The target is a DUF4440 domain-containing protein from Flavobacterium. The site addressed here spans several strands and the helices and loops beside them, with a mix of aromatic, aliphatic and polar side chains.

Target sequence: MKKLIILIAALTTGIVTAQDKFPETQKELEIKIIALDSLAFEAYNTCDLEKSRTFFTDDVEFYHDKGGISKGCDKLMENMRKHICNGSQKILRKPILSTFEVYPMFGYGAILSGDHEFYIVENGVERKTGTAKFTHLWILENGKWKMSRILSYEHKPAE

The starting design was a helical minibinder of 65 residues: ERERERERELREAAERVAEDPELAQKYKDWVEDPEEGFAIMTDEERELYEYMKRNGYLAQMFFDI

Backbone model:
Amino acid sequence: MKKLIILIAALTTGIVTAQDKFPETQKELEIKIIALDSLAFEAYNTCDLEKSRTFFTDDVEFYHDKGGISKGCDKLMENMRKHICNGSQKILRKPILSTFEVYPMFGYGAILSGDHEFYIVENGVERKTGTAKFTHLWILENGKWKMSRILSYEHKPAE
Amino acid sequence: ERERERERELREAAERVAEDPELAQKYKDWVEDPEEGFAIMTDEERELYEYMKRNGYLAQMFFDI
Repeated sequence: MKKLIILIAALTTGIVTAQDKFPETQKELEIKIIALDSLAFEAYNTCDLEKSRTFFTDDVEFYHDKGGISKGCDKLMENMRKHICNGSQKILRKPILSTFEVYPMFGYGAILSGDHEFYIVENGVERKTGTAKFTHLWILENGKWKMSRILSYEHKPAE
Repeated sequence: ERERERERELREAAERVAEDPELAQKYKDWVEDPEEGFAIMTDEERELYEYMKRNGYLAQMFFDI
């Protein structure tokens, strides 16, 4: 009886290990958030909209300094489908990692800010279309990291 | 070449759209409702709209994250 109860408790503990916990150090937080940015924008860059959706909260808000405000994950995914991932043309985001800064939002999230570049791919050739600054609010909810607020600003066309 | 000259003119026009909030809003409205936009665009506006769409300016200007 006692040995079986211990075994059952160990099995249930093993089953629940998939959830993220808030990192204990600034260094661990930086590594985590930068890795999440890479995964989210890999989905963006490959136009994997199903995967891309998993990186945003249902109530995500997107603030673009020239394009205005978008509210809700459904609207964000629809705009991505219609305007980013719309056929033979592909838009790519490339981070400028040397500009990245990560700030804890005590126990519940993190801010990532930095610079990134955008490219269009035509016939296998990349052409830079512009640069921007960004600020992302990442939230840790129910063991999953998701972006809840996306600010994209200081958009400049490429020279 | 004439093609290079027209390309520069369209690129410069696209940059003016990006820098002028009222003009940018006009093209954004057309992106959101292209059937209504095509009904009222001038030939010049339509040429610029199609150039911007084809070259990623509309995506970069309004939708990239």

All structures and outcomes below came from computation, and none was measured. Each mutant was made from the best design so far and compared with it.

## Mutant 1: A18→S + N55→Y

Binder A18, in the first helix, made a backbone hydrogen bond to target K66, while N55, in the fourth, hydrogen-bonded to target R127. The pair was predicted to be neutral and was not kept. Serine preserved the backbone bond, and tyrosine lay against R127 without bonding to it, so packing may have offset the lost hydrogen bonding.

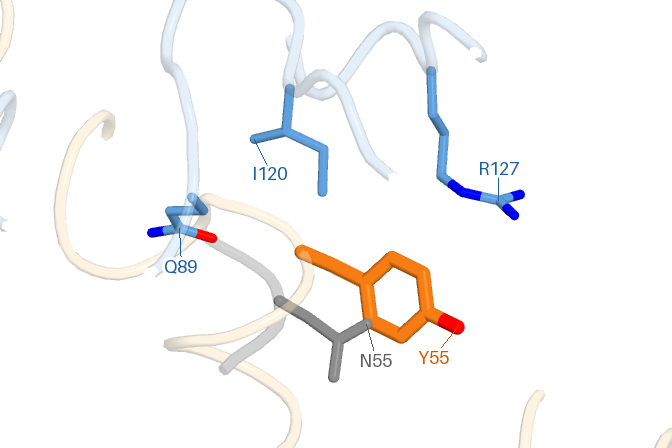
N55→Y near target Q89, I120 and R127, with the old side chain gray, the new one orange and target residues blue. The close-ups each come from a single predicted structure, whose polar contacts are dashed; the text goes by what most predictions agree on, which may be fewer bonds.

## Mutant 2: E32→W + Q60→L

In the binder's second helix, E32 had no consistent contact. Q60, in the fifth, touched target G130 and bonded through its backbone to target H64. Predicted affinity fell, and the binder could not be placed reliably. Leucine may suit the polar surroundings of position 60 poorly, though the bulky tryptophan could also be responsible.

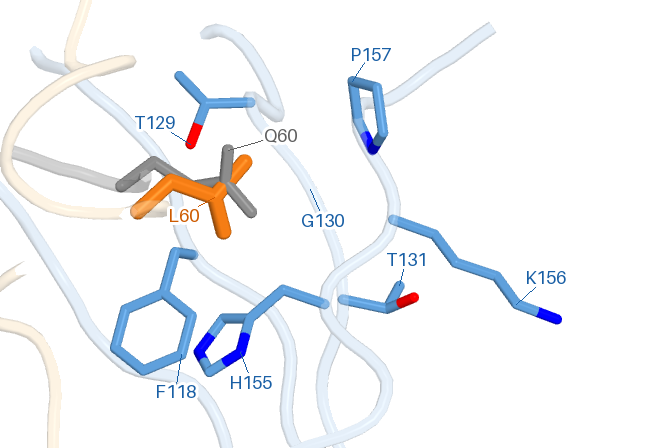
Q60→L among target F118, T129, G130 and H155.

## Mutant 3: F63→Y + D64→S

Near the binder's C-terminus, F63 rested on target N79 and H83, while D64 touched target F118 and hydrogen-bonded to target H64 and H155. The modelled interface improved, making this the best design so far.

Tyrosine kept the same partners, and serine retained only F118. Elsewhere, binder R11, Y57 and Q60 gained contacts with target E159, T129 and F118, respectively, while binder K28 lost its hydrogen bond to target G67. Removing a charge beside an aromatic ring may have helped, as may adding a hydroxyl near polar residues.

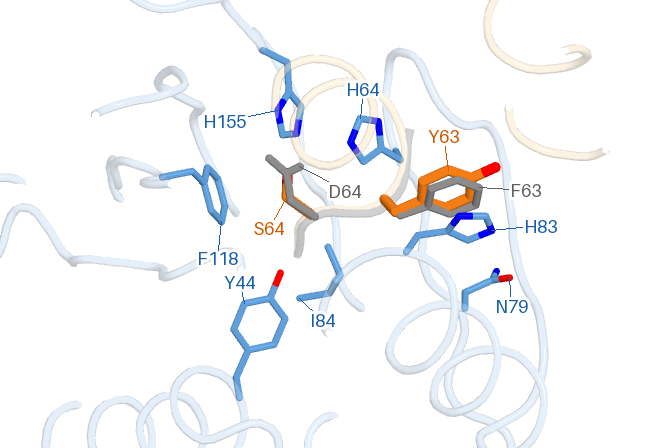
F63→Y + D64→S with target H64, N79, H83, F118 and H155.

## Mutant 4: Y57→Q + I65→K

Y57, in the binder's fifth helix, lay against target T129 and P157. The terminal I65 nestled among target F41, Y44, F56 and F62. Predicted affinity was far lower, and no dependable binding arrangement emerged. Burying a charged lysine in an aromatic pocket is a likely cause, although the tyrosine ring was lost at the same time.

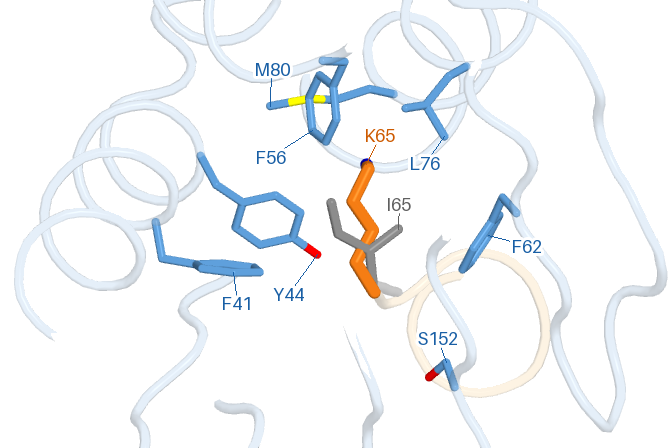
I65→K among target F41, Y44, F56, F62 and L76.

## Mutant 5: A18→L + F62→N

Both binder residues met the same target loop: A18 bonded through its backbone to K66, and F62, in the fifth helix, covered K66 and G67. The modelled interaction got weaker. Leucine only grazed target K66 and P157, asparagine kept just G67, and binder M61 lost its backbone bond to target H64. Either extra bulk at 18 or the missing ring at 62 could have loosened the fit.

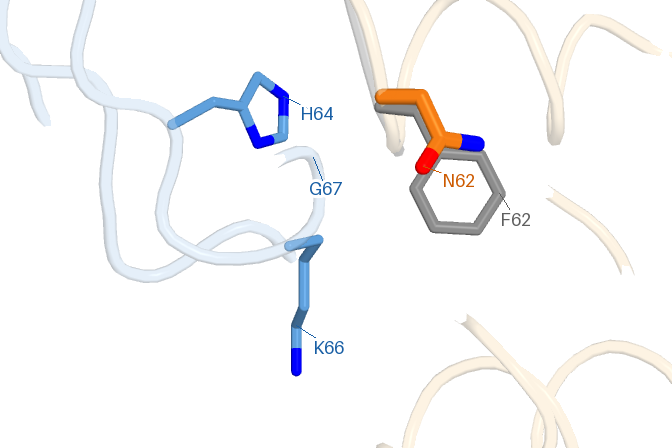
Binder F62→N beside target H64, K66 and G67.

## Mutant 6: Y63→S

Binder Y63, at the end of the fifth helix, leaned on the helical target residues N79 and H83. Replacing it was predicted to be strongly deleterious. The binder's placement became uncertain, which suggests that a small hydroxyl-bearing side chain cannot stand in for the broad surface of the ring.

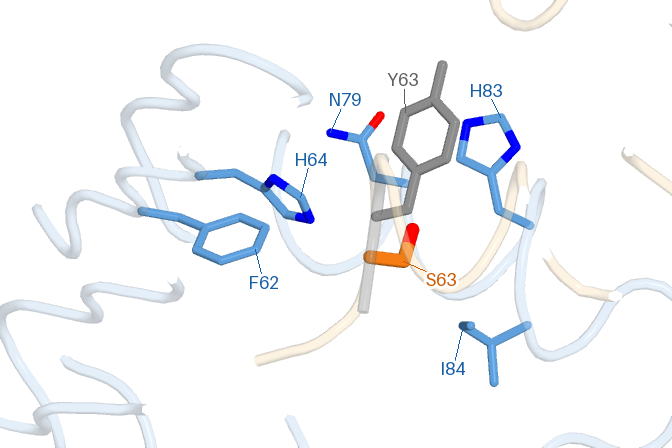
Y63→S with target F62, H64, N79, H83 and I84.

## Mutant 7: K28→N

From the binder's second helix, K28 reached across to touch target G67. Predicted affinity was lower with asparagine. The new residue formed a hydrogen bond to the G67 backbone, but binder R11 lost contact with target E159. Packing by the long lysine may be worth more here than an added polar bond.

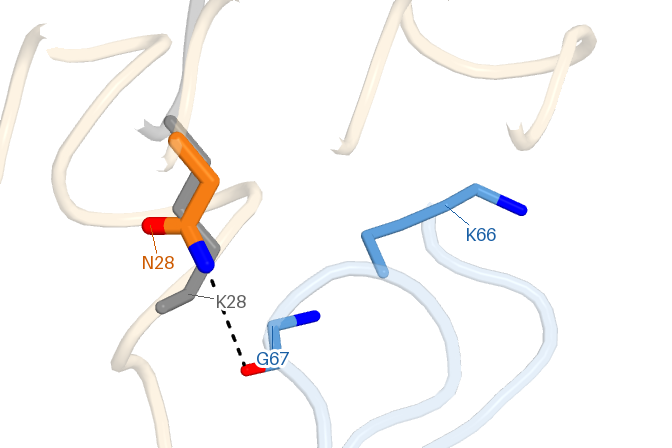
K28→N beside target K66 and G67.

## Mutant 8: Q60→S + I65→Y

Binder Q60 now touched target F118, T129 and G130 and bonded to target H64 and H155, while binder I65 occupied the aromatic pocket. The modelled interface deteriorated.

Tyrosine kept the pocket contacts, reached target L76 and added hydrogen bonds to target S52 and H136. Serine held on to F118 and bonded to T129, but gave up H64, G130 and H155. Losing glutamine's reach may have outweighed the gains, or tyrosine may have crowded the pocket.

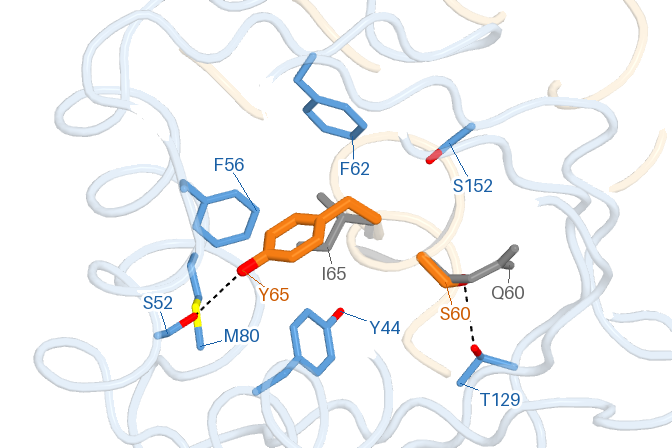
Q60→S + I65→Y with target Y44, S52, F56, F62 and T129.

## Mutant 9: K53→D

K53, in the binder's fourth helix, made a backbone hydrogen bond to target Q89. Reversing its charge left predicted affinity essentially unchanged, and lysine stayed. Aspartate made the same bond, probably because a main-chain contact depends little on the side chain.

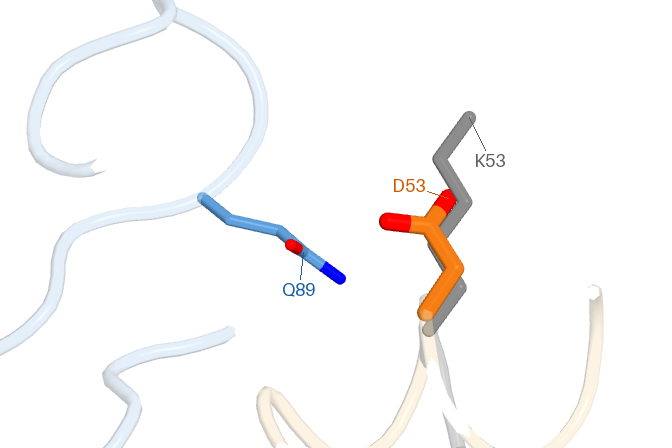
K53→D beside target Q89.

## Mutant 10: G56→V

G56, in the loop before the binder's fifth helix, only brushed target I91, I120 and T129. Predicted affinity fell. Valine packed against these residues and target Q89, but binder K53 lost its bond to Q89, binder A59 left I91, and binder R11 left target E159. The branched side chain may have displaced its neighbors or strained a turn suited to glycine.

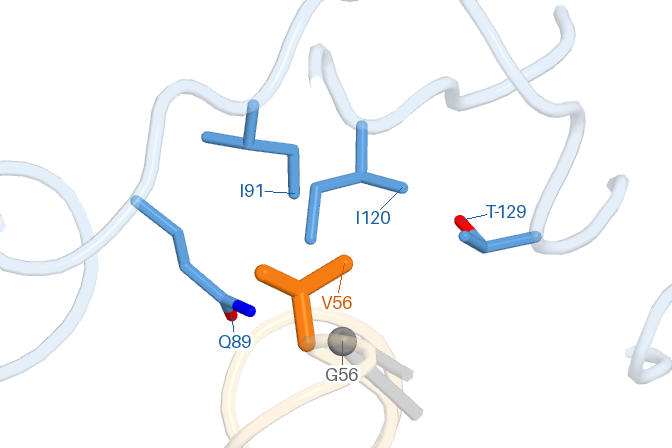
G56→V among target Q89, I91, I120 and T129.

## Mutant 11: E19→R + K28→M

E19, in the binder's first helix, scarcely reached target K66, and binder K28 lay on target G67. Together the mutations were predicted to be deleterious. Methionine kept G67 and arginine met target P157, but the bonds from binder A18 to K66 and binder N55 to target R127 disappeared. Binder E7 and R11 also came near like charges, target E122 and R127, suggesting an unfavorable shift of the first helix.

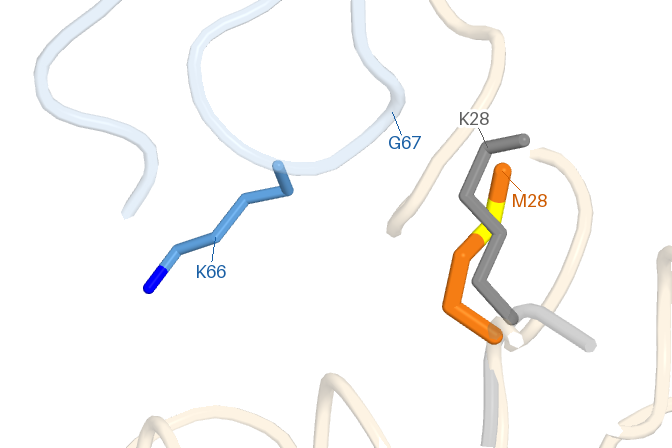
K28→M beside target K66 and G67.

## Mutant 12: N55→H + Y63→F

Binder N55 hydrogen-bonded to target R127, and binder Y63 sat against target N79 and H83. The modelled interaction weakened. Phenylalanine kept those partners, whereas histidine only skimmed target Q89, I120 and R127, and binder Q60 lost its backbone bond to target H64. Unlike the earlier tyrosine at 55, histidine offered little packing in exchange for the lost bond. That may explain the result, though the missing hydroxyl at 63 could also matter.

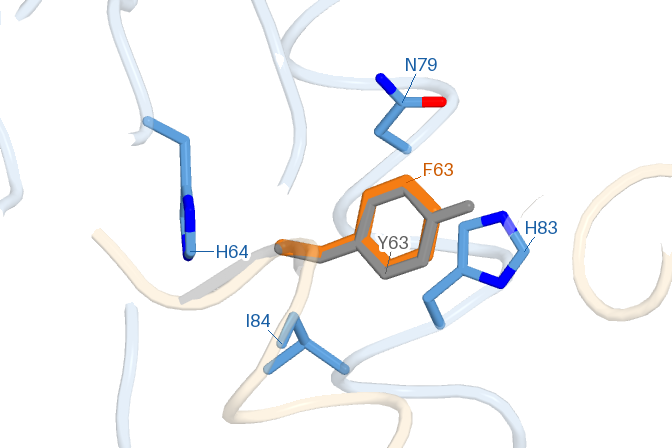
Y63→F with target H64, N79, H83 and I84.

## Mutant 13: F62→Q

The ring of binder F62 lay across target K66 and G67. With glutamine there, predicted affinity dropped sharply, and the complex could not be modelled with confidence. A flat ring probably suits the exposed glycine backbone and the hydrocarbon part of lysine better than a polar amide does, consistent with the earlier asparagine mutant.

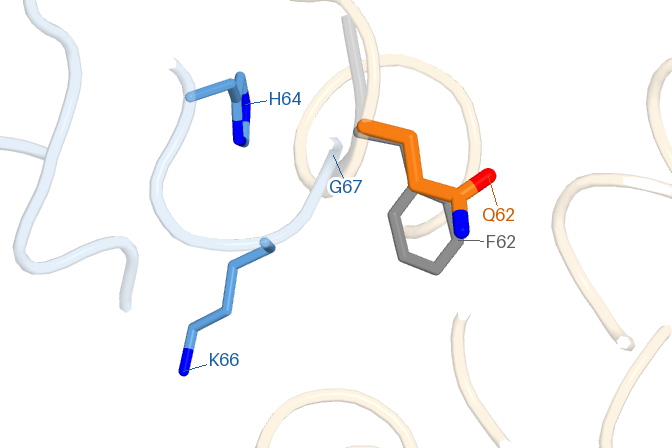
Binder F62→Q beside target H64, K66 and G67.

## Mutant 14: E32→D

Binder E32 sat at the edge of the interface, in marginal contact with target H83. Shortening it raised predicted affinity, and the mutation was carried forward. Aspartate touched H83 just as lightly, so the contacts do not explain the gain.

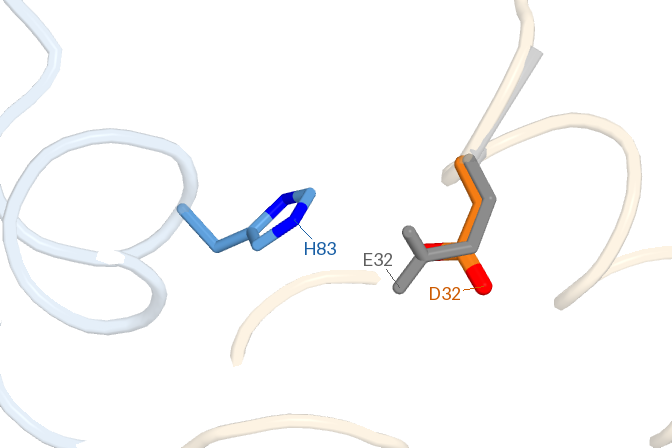
E32→D near target H83.

## Mutant 15: A18→Q + D32→L

Binder A18 was now tucked against target K66 and P157, with its backbone bond to K66 intact, and binder D32 grazed target H83. The modelled interface deteriorated badly, leaving no trustworthy placement. Glutamine may be too large for the space at 18, as leucine may have been, but removing the acid at 32 could have contributed.

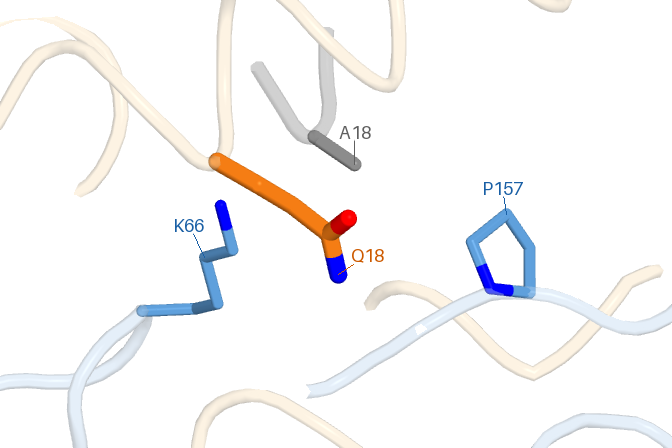
A18→Q beside target K66 and P157.

## Mutant 16: A14→V + M61→F

A14, in the binder's first helix, had no stable partner on the target. M61, in the fifth, touched target K66 and made a backbone bond to target H64. The pair was predicted to be beneficial, and this became the best design so far. Phenylalanine preserved methionine's contacts, and both new side chains reached target P157. Covering the nonpolar proline ring probably helped, though neither mutation was tested alone.

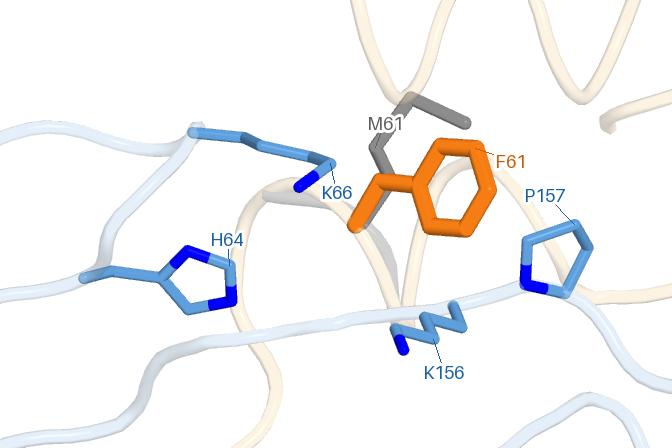
M61→F with target H64, K66, K156 and P157.

## Mutant 17: Y63→S

In the updated binder, Y63 still rested on target N79 and H83 when serine was tried again. Predicted affinity was once more far lower. This time the model showed serine touching H83 and target I84 but missing N79, supporting the idea that the position needs the reach and surface of a ring.

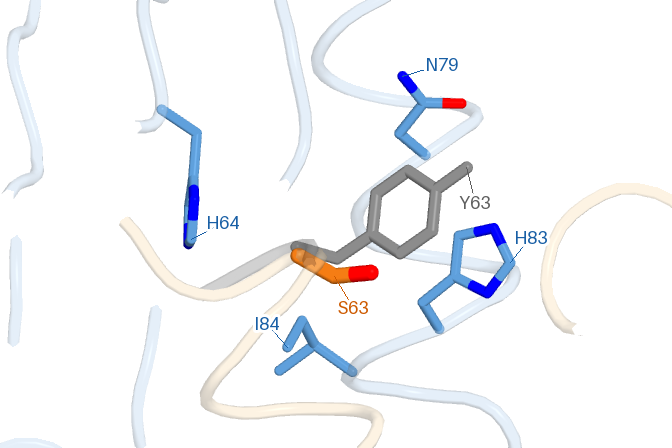
Y63→S in the updated binder, with target H64, N79, H83 and I84.

## What the predictions favor

The best design overall was mutant 16, carrying A14→V + E32→D + M61→F + F63→Y + D64→S. Its predicted affinity was far higher than that of the starting design, and its interface was modelled with confidence.

Final sequence: ERERERERELREAVERVAEDPELAQKYKDWVDDPEEGFAIMTDEERELYEYMKRNGYLAQFFYSI

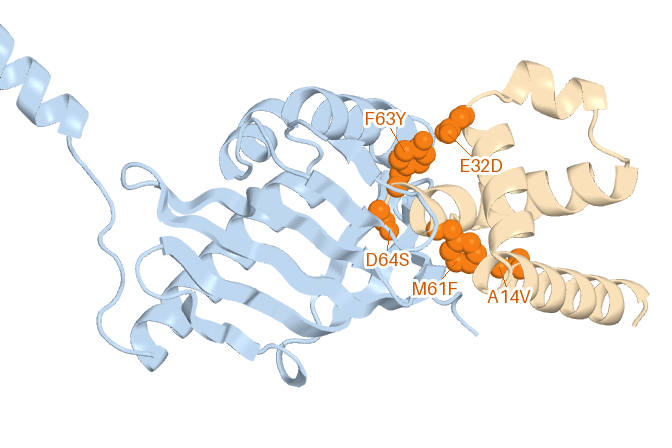
The final complex, with the target pale blue, the binder pale orange and side chains that differ from the start shown as orange spheres.

The binder's fifth helix and short tail carry most of the modelled interface. The clearest preference is for aromatic rings at binder position 62, over target K66 and G67, and at 63, against target N79 and H83. Paired mutations also suggest a nonpolar residue such as isoleucine at 65, in the pocket of target F41, Y44, F62 and L76, and a long polar one at 60, where glutamine ended up bonding to target T129, H155 and the nearby backbone. Serine at 64 was favored together with tyrosine at 63.

Around this core, the predictions favor valine at binder position 14 paired with phenylalanine at 61, both on target P157. They also favor a small residue at 18, lysine at 28, aspartate at 32, glycine at 56, and a side chain at 55 that engages target R127.

They argue against swapping the key rings for smaller polar groups or putting valine in the loop at 56 and, less directly, against charge at 65 or bulk at 18. An added contact was often not enough: several mutants gained one, gave up others and finished with lower predicted affinity.